The site on the mRNA interferase HicA from Sphingobacteriaceae posed a mixed chemical problem. Hydrophobic side chains from a helix and neighbouring strands lay among lysines, arginine and polar backbone, so an antibody had to cover a greasy surface while accommodating the charges around it. All structures and outcomes described here were computed, and none was measured in an experiment.

Target sequence: MRSFTPKEIIAVLLANGFVLTRSKGSHQIFANAEKGLKTVVPMHHKDLKKGTLHSILKQADIDPDTL

Starting antibody Fv: VH: EVQLQQSGAELVRAGSSVKMSCKASGYADALATYNWVKQRPGQGLEWIGYIINEVNVTKYNEKFKGKTTLTVDKSSSTAYMQLRSLTSEDSAVYFCARVDFWDDHPEERYWGQGTTLTVSS VL: DISMTQGTSSLSARLGDRVTISCRASQDIDDVLNWYQQKPDGTVSLLIYYADELASGVPSRFSGSGSGTDYSLTISTLEQEDIATYFCQQRWSPARTFGGGTKLEIK

Folding the sequences together gives this model.
């Protein structure tokens, strides 16, 4: 899988109907009210670790192959 | 701190189009959402839609689809709203508000001063 | 869309009074609610975010409370500068919606 930054994944989440609901420390919680889904994005300028990226996408029900 | 400067008052004829601007200063390269809000004289606030400045992702209030186009110019940190097929019901003050995702409190807390639009018959 | 209802469109109170403004959402919005102040000159500013968090620079006499569908804005001791219209807004869904507003006057 290609590398993604938090900024890039937030853009994907927003395009998929997620909105920022809360900031807590260095983490932002995004929710899709229609689908009843939540995911958490760590906020830093580096690429997300592969495991973190997969977890974000799984929680958001987003197919990695569509990116 | 972000400041939002909106374009000046507009007087336009019914049936025409208008494009107004919202320029952000103090933030250069942040991912942000620009929201647009309508307020008719003596009435409350009505959400029009938003646009994200790094990608062309938009969300519109259904009432404003077909009426409104939101765009952003990344190089000038300026968001734009175009209204078309103007009628007297479009006479209002229009606000922009910006949320920066790297802000400590990423809420819609930076508001422009508003742009007054008057549509004449 | 999630509708937001402010039960009172206009409210009069005396200086020093405790004032509470209510806001009800048509469904649970998980505390993702803002309160805004619009001064008579038209200037809009954020007062409260996430239902109960005070925005930077806002006087401590302002507070927010509530959960689920029912939310409130309280001014503990009303001051002259608090003459304004107050709006709630849900940010739980992408289609953000405002309450109808409550105009606060001093009598």
């Amino acid at each position: 899988m290609r590398s993604f930054t938090p900024k890039e994944i937030i853009a994907v989440l927003l395009a998929n109907g997620f909105v920022l609901t809360r900031s807590k420390g260095s983490h932002q919680i995004f929710a899709n009210a229609e689908k009843g889904l939540k995911t958490v994005v760590p906020m830093h300028h580096k690429d997300l670790k592969k495991g973190t990226l997969h977890s974000i996408l799984k929680q958001a029900d987003i197919d990695p192959d569509t990116l | 701190e972000v400041q939002l400067q909106q374009s000046g008052a507009e007087l336009v004829r019914a049936g025409s189009s208008v494009k107004m601007s919202c320029k952000a200063s103090g933030y250069a390269d942040a991912l942000a959402t620009y929201n647009w809000v309508k307020q008719r004289p003596g009435q409350g606030l009505e959400w029009i839609g938003y646009i994200i400045n790094e990608v062309n992702v938009t969300k519109y209030n259904e009432k404003f689809k077909g009426k409104t186009t939101l765009t952003v110019d990344k190089s000038s940190s300026t968001a734009y709203m175009q209204l078309r097929s103007l009628t007297s019901e479009d006479s209002a003050v229009y606000f922009c508000a910006r949320v920066d995702f790297w802000d400590d409190h990423p809420e819609e807390r930076y508001w422009g001063q508003g742009t007054t639009l008057t549509v004449s018959s | 869309d999630i509708s937001m209802t402010q039960g009172t469109s206009s409210l009069s109170a005396r200086l020093g009074d405790r004032v509470t403004i209510s806001c009800r959402a048509s469904q649970d919005i998980d505390d993702v609610l803002n309160w805004y102040q619009q001064k008579p000159d038209g200037t809009v500013s954020l007062l409260i975010y996430y239902a109960d968090e005070l925005a930077s620079g806002v006087p401590s006499r302002f507070s927010g409370s509530g959960s689920g569908t029912d939310y409130s804005l309280t001014i503990s001791t009303l001051e002259q500068e608090d003459i304004a219209t107050y709006f709630c807004q849900q940010r739980w869904s992408p289609a953000r919606t405002f309450g109808g507003g409550t105009k606060l006057e001093i009598k």

Numbering is sequential along each chain. Antibody residues are marked VH or VL, and all others belong to the target. Each mutant was built on and compared with the reference, meaning the best design up to that point.

## Mutant 1: VH D104R

Predicted binding to the target under VH D104R was improved, and this mutant became the reference. The CDR-H3 position only grazed target S23, whether it held aspartate or arginine. The replacement reversed a charge at the edge of the interface, but the contacts did not explain the gain.

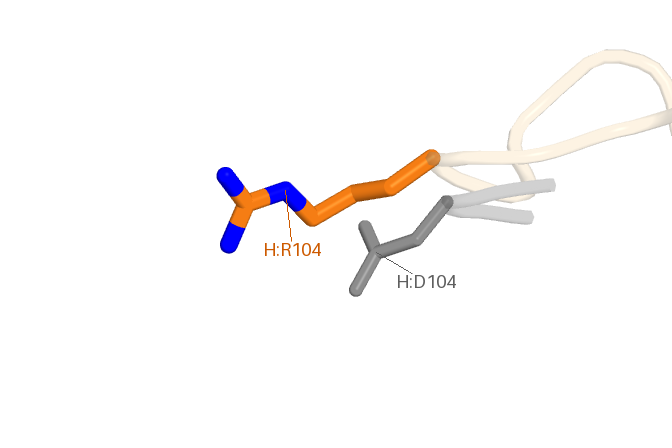
VH D104R, with no target residue near enough to draw; close-ups show the old side chain in gray, the new one in orange and target residues in blue. Dashes in these pictures mark polar contacts in a single prediction; the text follows the consensus of the predictions, so the two can differ.

## Mutant 2: VH V55Y

In the VH V55Y variant, the modelled interaction was weakened. In CDR-H2, tyrosine rested against helix residue A11, as valine had, so the larger ring found no new partner. Elsewhere VH W102 lost contact with K7, while VL Y50 gained contact with T21 and a hydrogen bond to the S23 backbone. These shifts offered no clear cause.

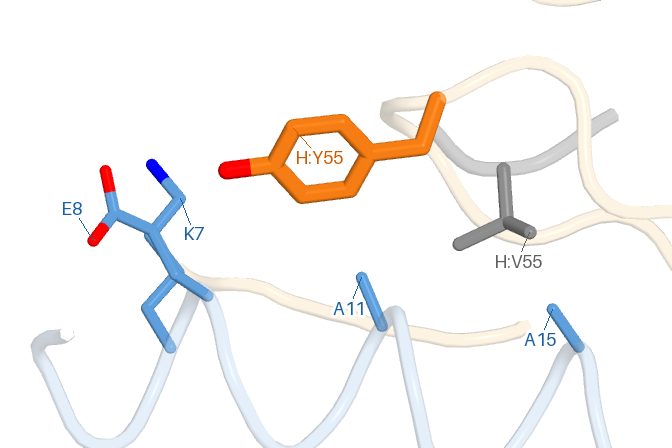
VH V55Y with target K7, E8, A11 and A15.

## Mutant 3: VH E54D and VL W92R

Together, VH E54D and VL W92R weakened the predicted interaction. The shorter aspartate in CDR-H2 kept both the packing and the salt bridge with K7. In CDR-L3, tryptophan had covered T21, A31, A33 and K38, whereas arginine reached only A33. Losing that broad aromatic surface was the likelier cause, though neither replacement was tested alone.

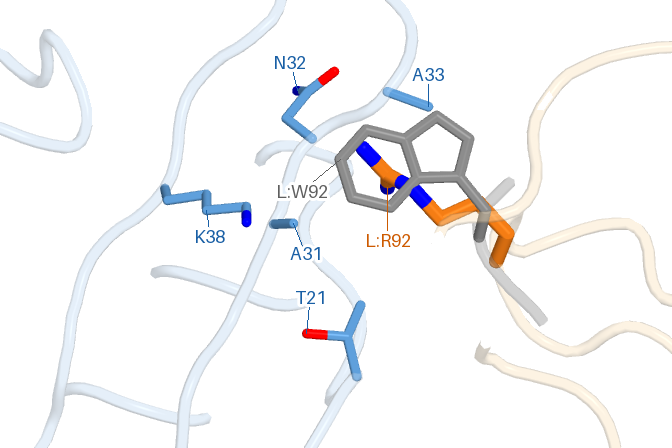
VL W92R with target T21, A31, N32, A33 and K38.

## Mutant 4: VH D103T, VL V32A and VL W92F

Predicted binding under VH D103T, VL V32A and VL W92F was severely impaired. VH 103 had no stable target contact in either form, and alanine at VL 32 still met T21. Phenylalanine at VL 92, like arginine before it, retained only A33. This suggested that the reach of the indole mattered beyond aromatic character, although the other replacements may have contributed.

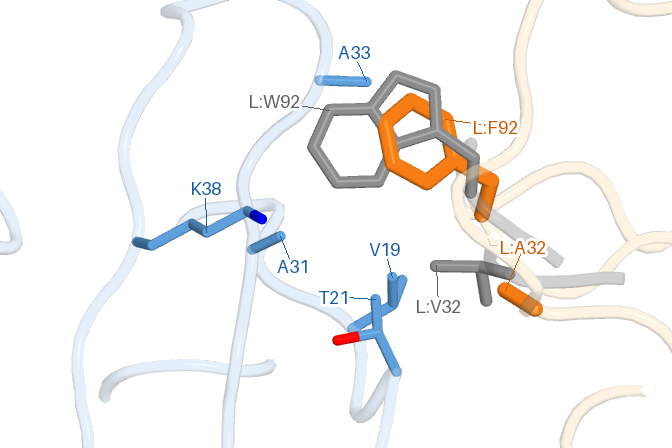
VL W92F and VL V32A with target V19, T21, A31, A33 and K38.

## Mutant 5: VL R91Y

In the VL R91Y variant, the computed interaction was strengthened, making it the new reference. The CDR-L3 arginine had only skimmed strand residues V19, L20 and T21. Tyrosine settled against T21 and hydrogen-bonded to its backbone, so a ring with a polar tip appeared to suit this exposed strand. VH W102 also gained P6, VL Y50 gained T21 and VL P94 gained G17, while VL W92 lost K38.

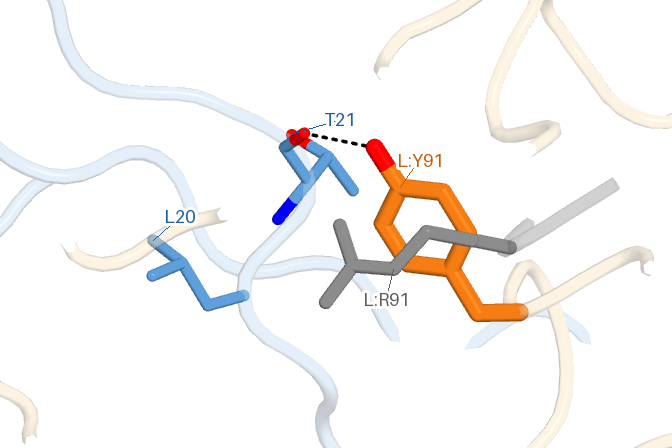
VL R91Y with target L20 and T21.

## Mutant 6: VH V55Y

Tried on the updated reference, VH V55Y greatly weakened the predicted interaction. Valine had only brushed A11, and tyrosine lay against both K7 and A11. However, VH E107 in CDR-H3 lost its contact with R22 and its hydrogen bond to the S23 backbone. The local gain may have come at the expense of the fit along the strand.

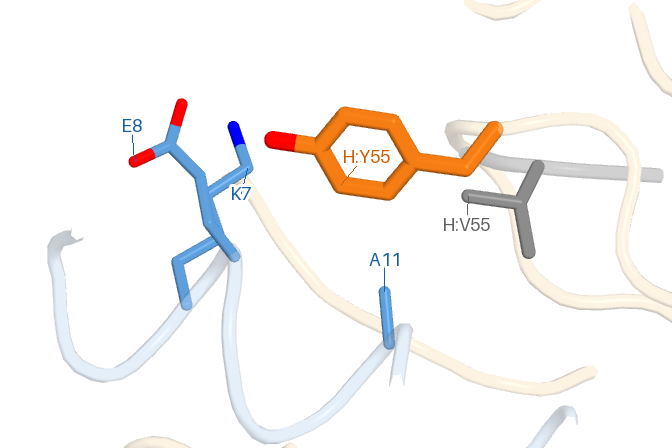
VH V55Y with target K7, E8 and A11.

## Mutant 7: VH A30T, VH V55Y and VL P94V

Modelled binding under VH A30T, VH V55Y and VL P94V was improved, and all three were carried forward. VH 30 made no lasting target contact before or after. VH Y55 again met K7 and A11, while valine at VL 94 kept proline's contact with G17 but gave up V19. VH V57 gained L14, and VH K59 met A15 and hydrogen-bonded to its backbone.

Since VH V55Y alone had done harm on the same reference, one or both companions presumably allowed a fit that accommodated the ring. Their shares could not be separated.

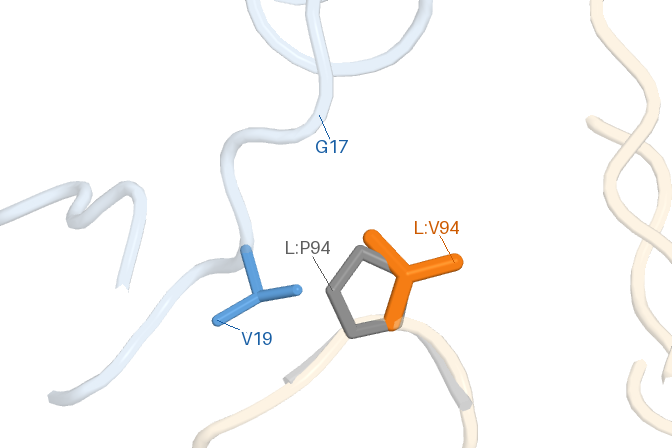
VL P94V with target G17 and V19.

## Mutant 8: VH P106S

In the VH P106S variant, the predicted interaction was weakened. The CDR-H3 proline had sat against L20 and S23, whereas serine held no steady contact. VH V57 lost L14, and VH W102 lost I10 while gaining H44. Proline probably supplied both a compact nonpolar surface and a restraint on the loop's shape.

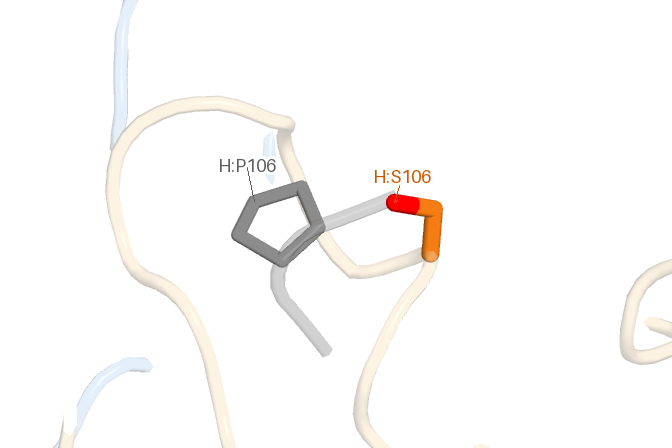
VH P106S, with the old binder laid onto the new pose and no target residue near enough to draw.

## Mutant 9: VH L31Q and VL D30E

The pairing of VH L31Q and VL D30E sharply weakened the computed interaction. In CDR-L1, glutamate preserved the salt bridge with K38. In CDR-H1, leucine had touched K7 and I10, but glutamine kept only K7. VH E54 also lost its salt bridge with K7, VH Y55 left K7, and VH V57 left L14. These losses along the helix pointed toward the polar glutamine, without isolating it.

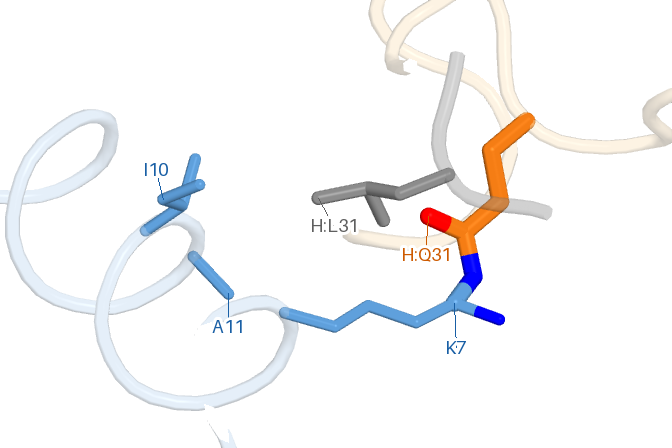
VH L31Q with target K7, I10 and A11.

## Mutant 10: VH W102Y

Predicted binding under VH W102Y was preserved, and the reference stayed unchanged. The CDR-H3 tryptophan had spanned P6, K7, I10, M43 and H45. Tyrosine gave up P6 and I10 but added hydrogen bonds to the backbones of K7 and H44. The polar contacts apparently offset the smaller ring surface.

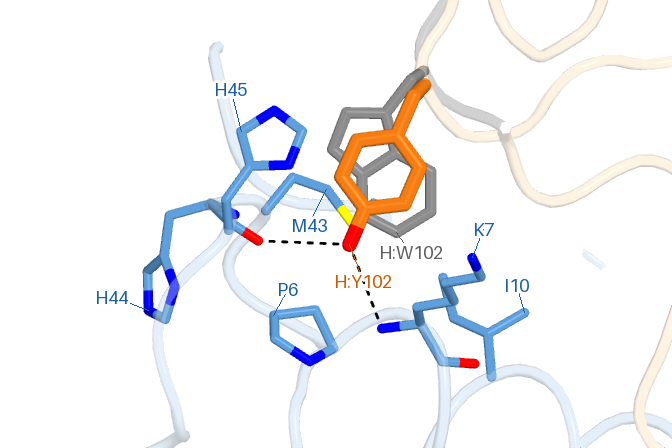
VH W102Y with target P6, K7, I10, M43, H44 and H45.

## Mutant 11: VH Y50M

In the VH Y50M variant, the modelled interaction was about the same, and the replacement was not kept. The CDR-H2 tyrosine had been in marginal contact with L14 and F18, and methionine made no stable contact. VH V57 also lost L14. The ring seemed to contribute little from this position.

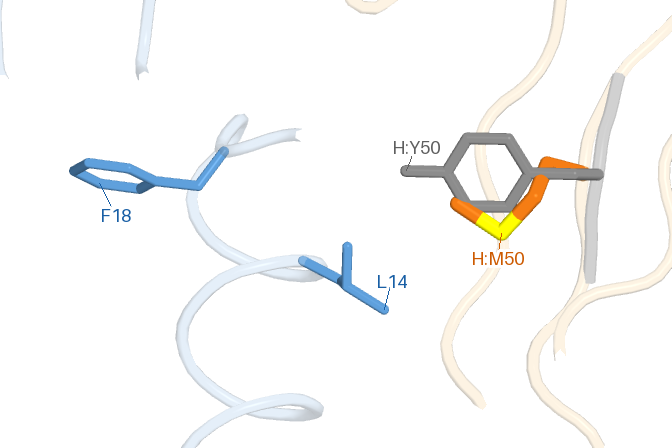
VH Y50M with target L14 and F18.

## Mutant 12: VH I52A and VH W102Y

Combining VH I52A with VH W102Y strengthened the predicted interaction and gave a new reference. In CDR-H2, alanine relinquished isoleucine's contact with L14, while VH Y102 repeated its exchange of packing for backbone hydrogen bonds. VH D29 gained a salt bridge with K7, and VH V57 gained A11.

Because VH W102Y alone had been neutral on the same reference, VH I52A made the difference, at least alongside that tyrosine. Removing bulk may have let neighbouring residues settle against the helix.

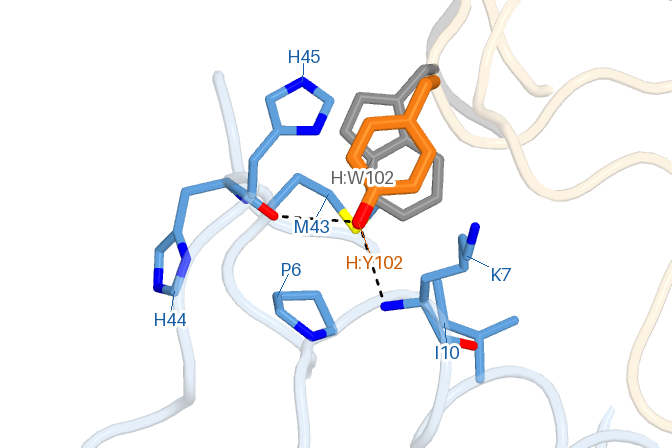
VH W102Y with target P6, K7, I10, M43, H44 and H45.

## Mutant 13: VL R96L

Computed binding under VL R96L was essentially preserved, so the reference stood. The CDR-L3 arginine had only grazed V19, and leucine had no consistent partner. VH E107 lost a hydrogen bond to S23 at no evident cost. This peripheral position did not appear to need its charge.

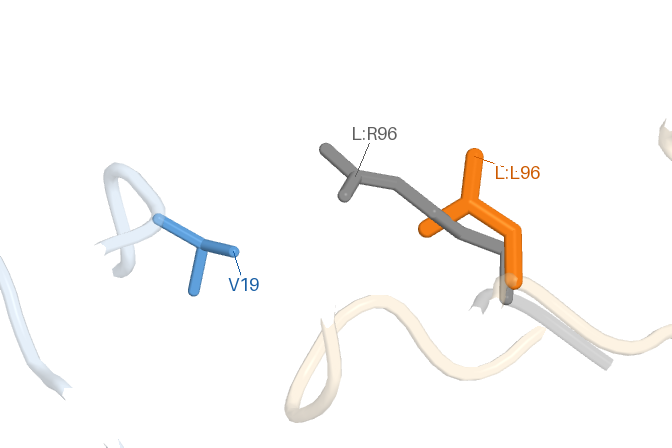
VL R96L with target V19.

## Mutant 14: VH L31E

In the VH L31E variant, the predicted interaction was weakened. Glutamate still touched K7 and I10, but it placed a carboxylate beside a hydrophobic side chain. VH E54 came against A11 and close to the like-charged E8, while VH Y55 left K7 and hydrogen-bonded to R2. As with glutamine, a polar group seemed a poor substitute for leucine, even near a lysine.

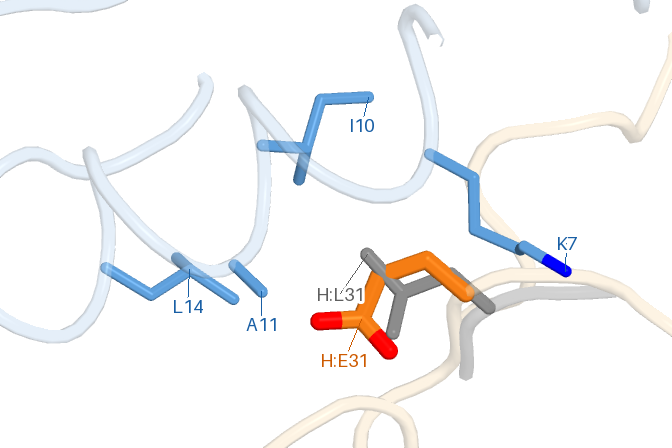
VH L31E with target K7, I10, A11 and L14.

## Mutant 15: VH P106L, VL Y50K and VL V94S

Together, VH P106L, VL Y50K and VL V94S greatly weakened the modelled interaction. Leucine at VH 106 kept Q28 but lost L20 and S23. Lysine in CDR-L2 lost tyrosine's contact with T21 and remained against the positively charged R22. Serine at VL 94 only skimmed G17 and V19.

VH E107 lost R22 and its bond to the S23 backbone, and VH Y55 lost K7, although VL D30 gained a salt bridge with R22. The strand contacts eroded broadly, and no single replacement could be blamed.

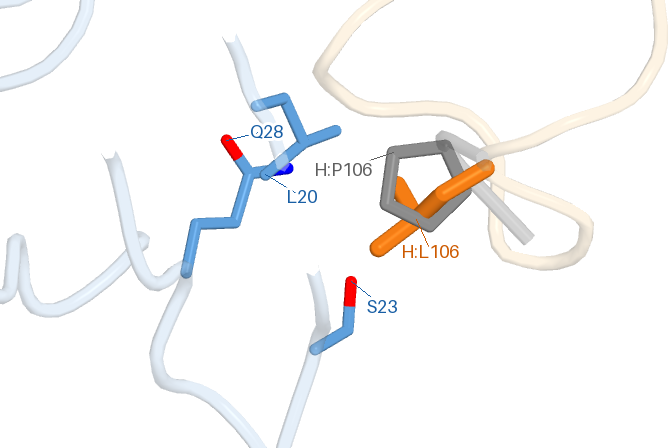
VH P106L with target L20, S23 and Q28.

## Mutant 16: VH E54D and VL V32Q

Predicted binding under VH E54D and VL V32Q was about the same, and neither was retained. This time aspartate lost the salt bridge with K7, while glutamine in CDR-L1 kept valine's contact with T21. VH L31 gained A11, VH Y55 lost K7, and VL W92 lost T21 and A31. The contacts did not explain why these losses were tolerated, but not every contact was indispensable.

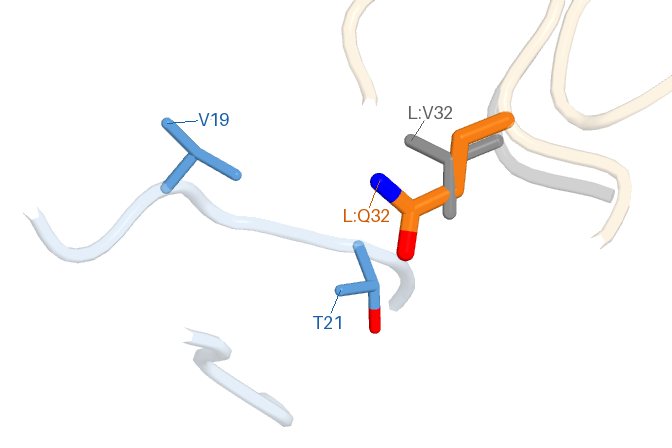
VL V32Q with target V19 and T21.

## Mutant 17: VH F101D

In the VH F101D variant, the computed interaction was severely weakened. The CDR-H3 phenylalanine had nestled among I10, L14, L20 and F30. Aspartate kept the backbone hydrogen bond to Q28 but lost all of that hydrophobic packing. VH D29, VH Y55 and VH Y102 each lost an interaction with K7 as well, suggesting that the ring had anchored the surrounding interface.

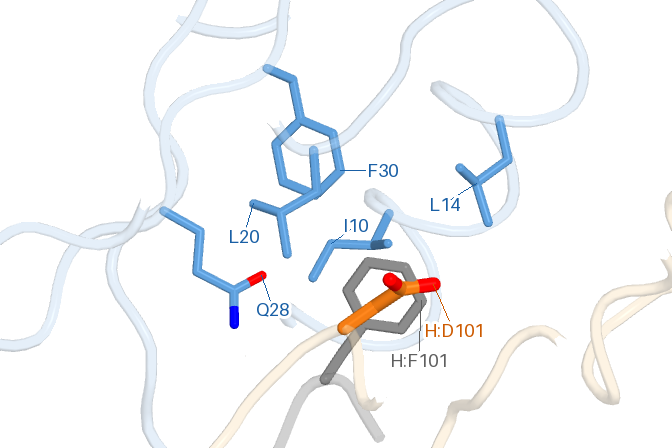
VH F101D with target I10, L14, L20, Q28 and F30.

## The resulting design

The best design overall was mutant 12, carrying VH A30T, I52A, V55Y, W102Y and D104R with VL R91Y and P94V. It was predicted to bind far better than the starting antibody, with a confidently modelled interface.

Final sequence: VH: EVQLQQSGAELVRAGSSVKMSCKASGYADTLATYNWVKQRPGQGLEWIGYIANEYNVTKYNEKFKGKTTLTVDKSSSTAYMQLRSLTSEDSAVYFCARVDFYDRHPEERYWGQGTTLTVSS VL: DISMTQGTSSLSARLGDRVTISCRASQDIDDVLNWYQQKPDGTVSLLIYYADELASGVPSRFSGSGSGTDYSLTISTLEQEDIATYFCQQYWSVARTFGGGTKLEIK

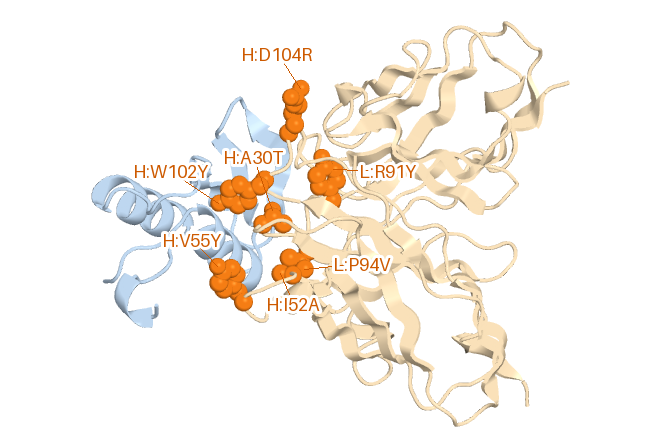
The final complex, with the target in pale blue, the binder in pale orange and side chains that differ from the start as orange spheres.

## What the target asked of a binder

The predictions favored a hydrophobic anchor, VH F101, in the patch formed by I10, L14, L20 and F30. Beside it they favored nonpolar VH L31 against the helix and VH P106 against L20 and S23. VH 102 accepted tryptophan or tyrosine near K7, M43 and H45. A small residue at VH 52 helped alongside VH Y102, whereas VH Y55 was useful only with accompanying replacements.

Along the strands, the predictions favored VL Y91 for its packing and backbone hydrogen bond at T21, and supported keeping VL W92 over A31 and A33 and VL Y50 against T21 and R22. Acidic residues lined the rim, with VH D29 and VH E54 pairing with K7, VL E53 with R22, and VL D30 with K38, although their individual worth was not established.

The predictions argued against polar or charged side chains at VH 31 and VH 101, and against replacing the proline at VH 106. With less certainty, since these came only in combinations, they also disfavored giving up the indole at VL 92 or placing a lysine against R22.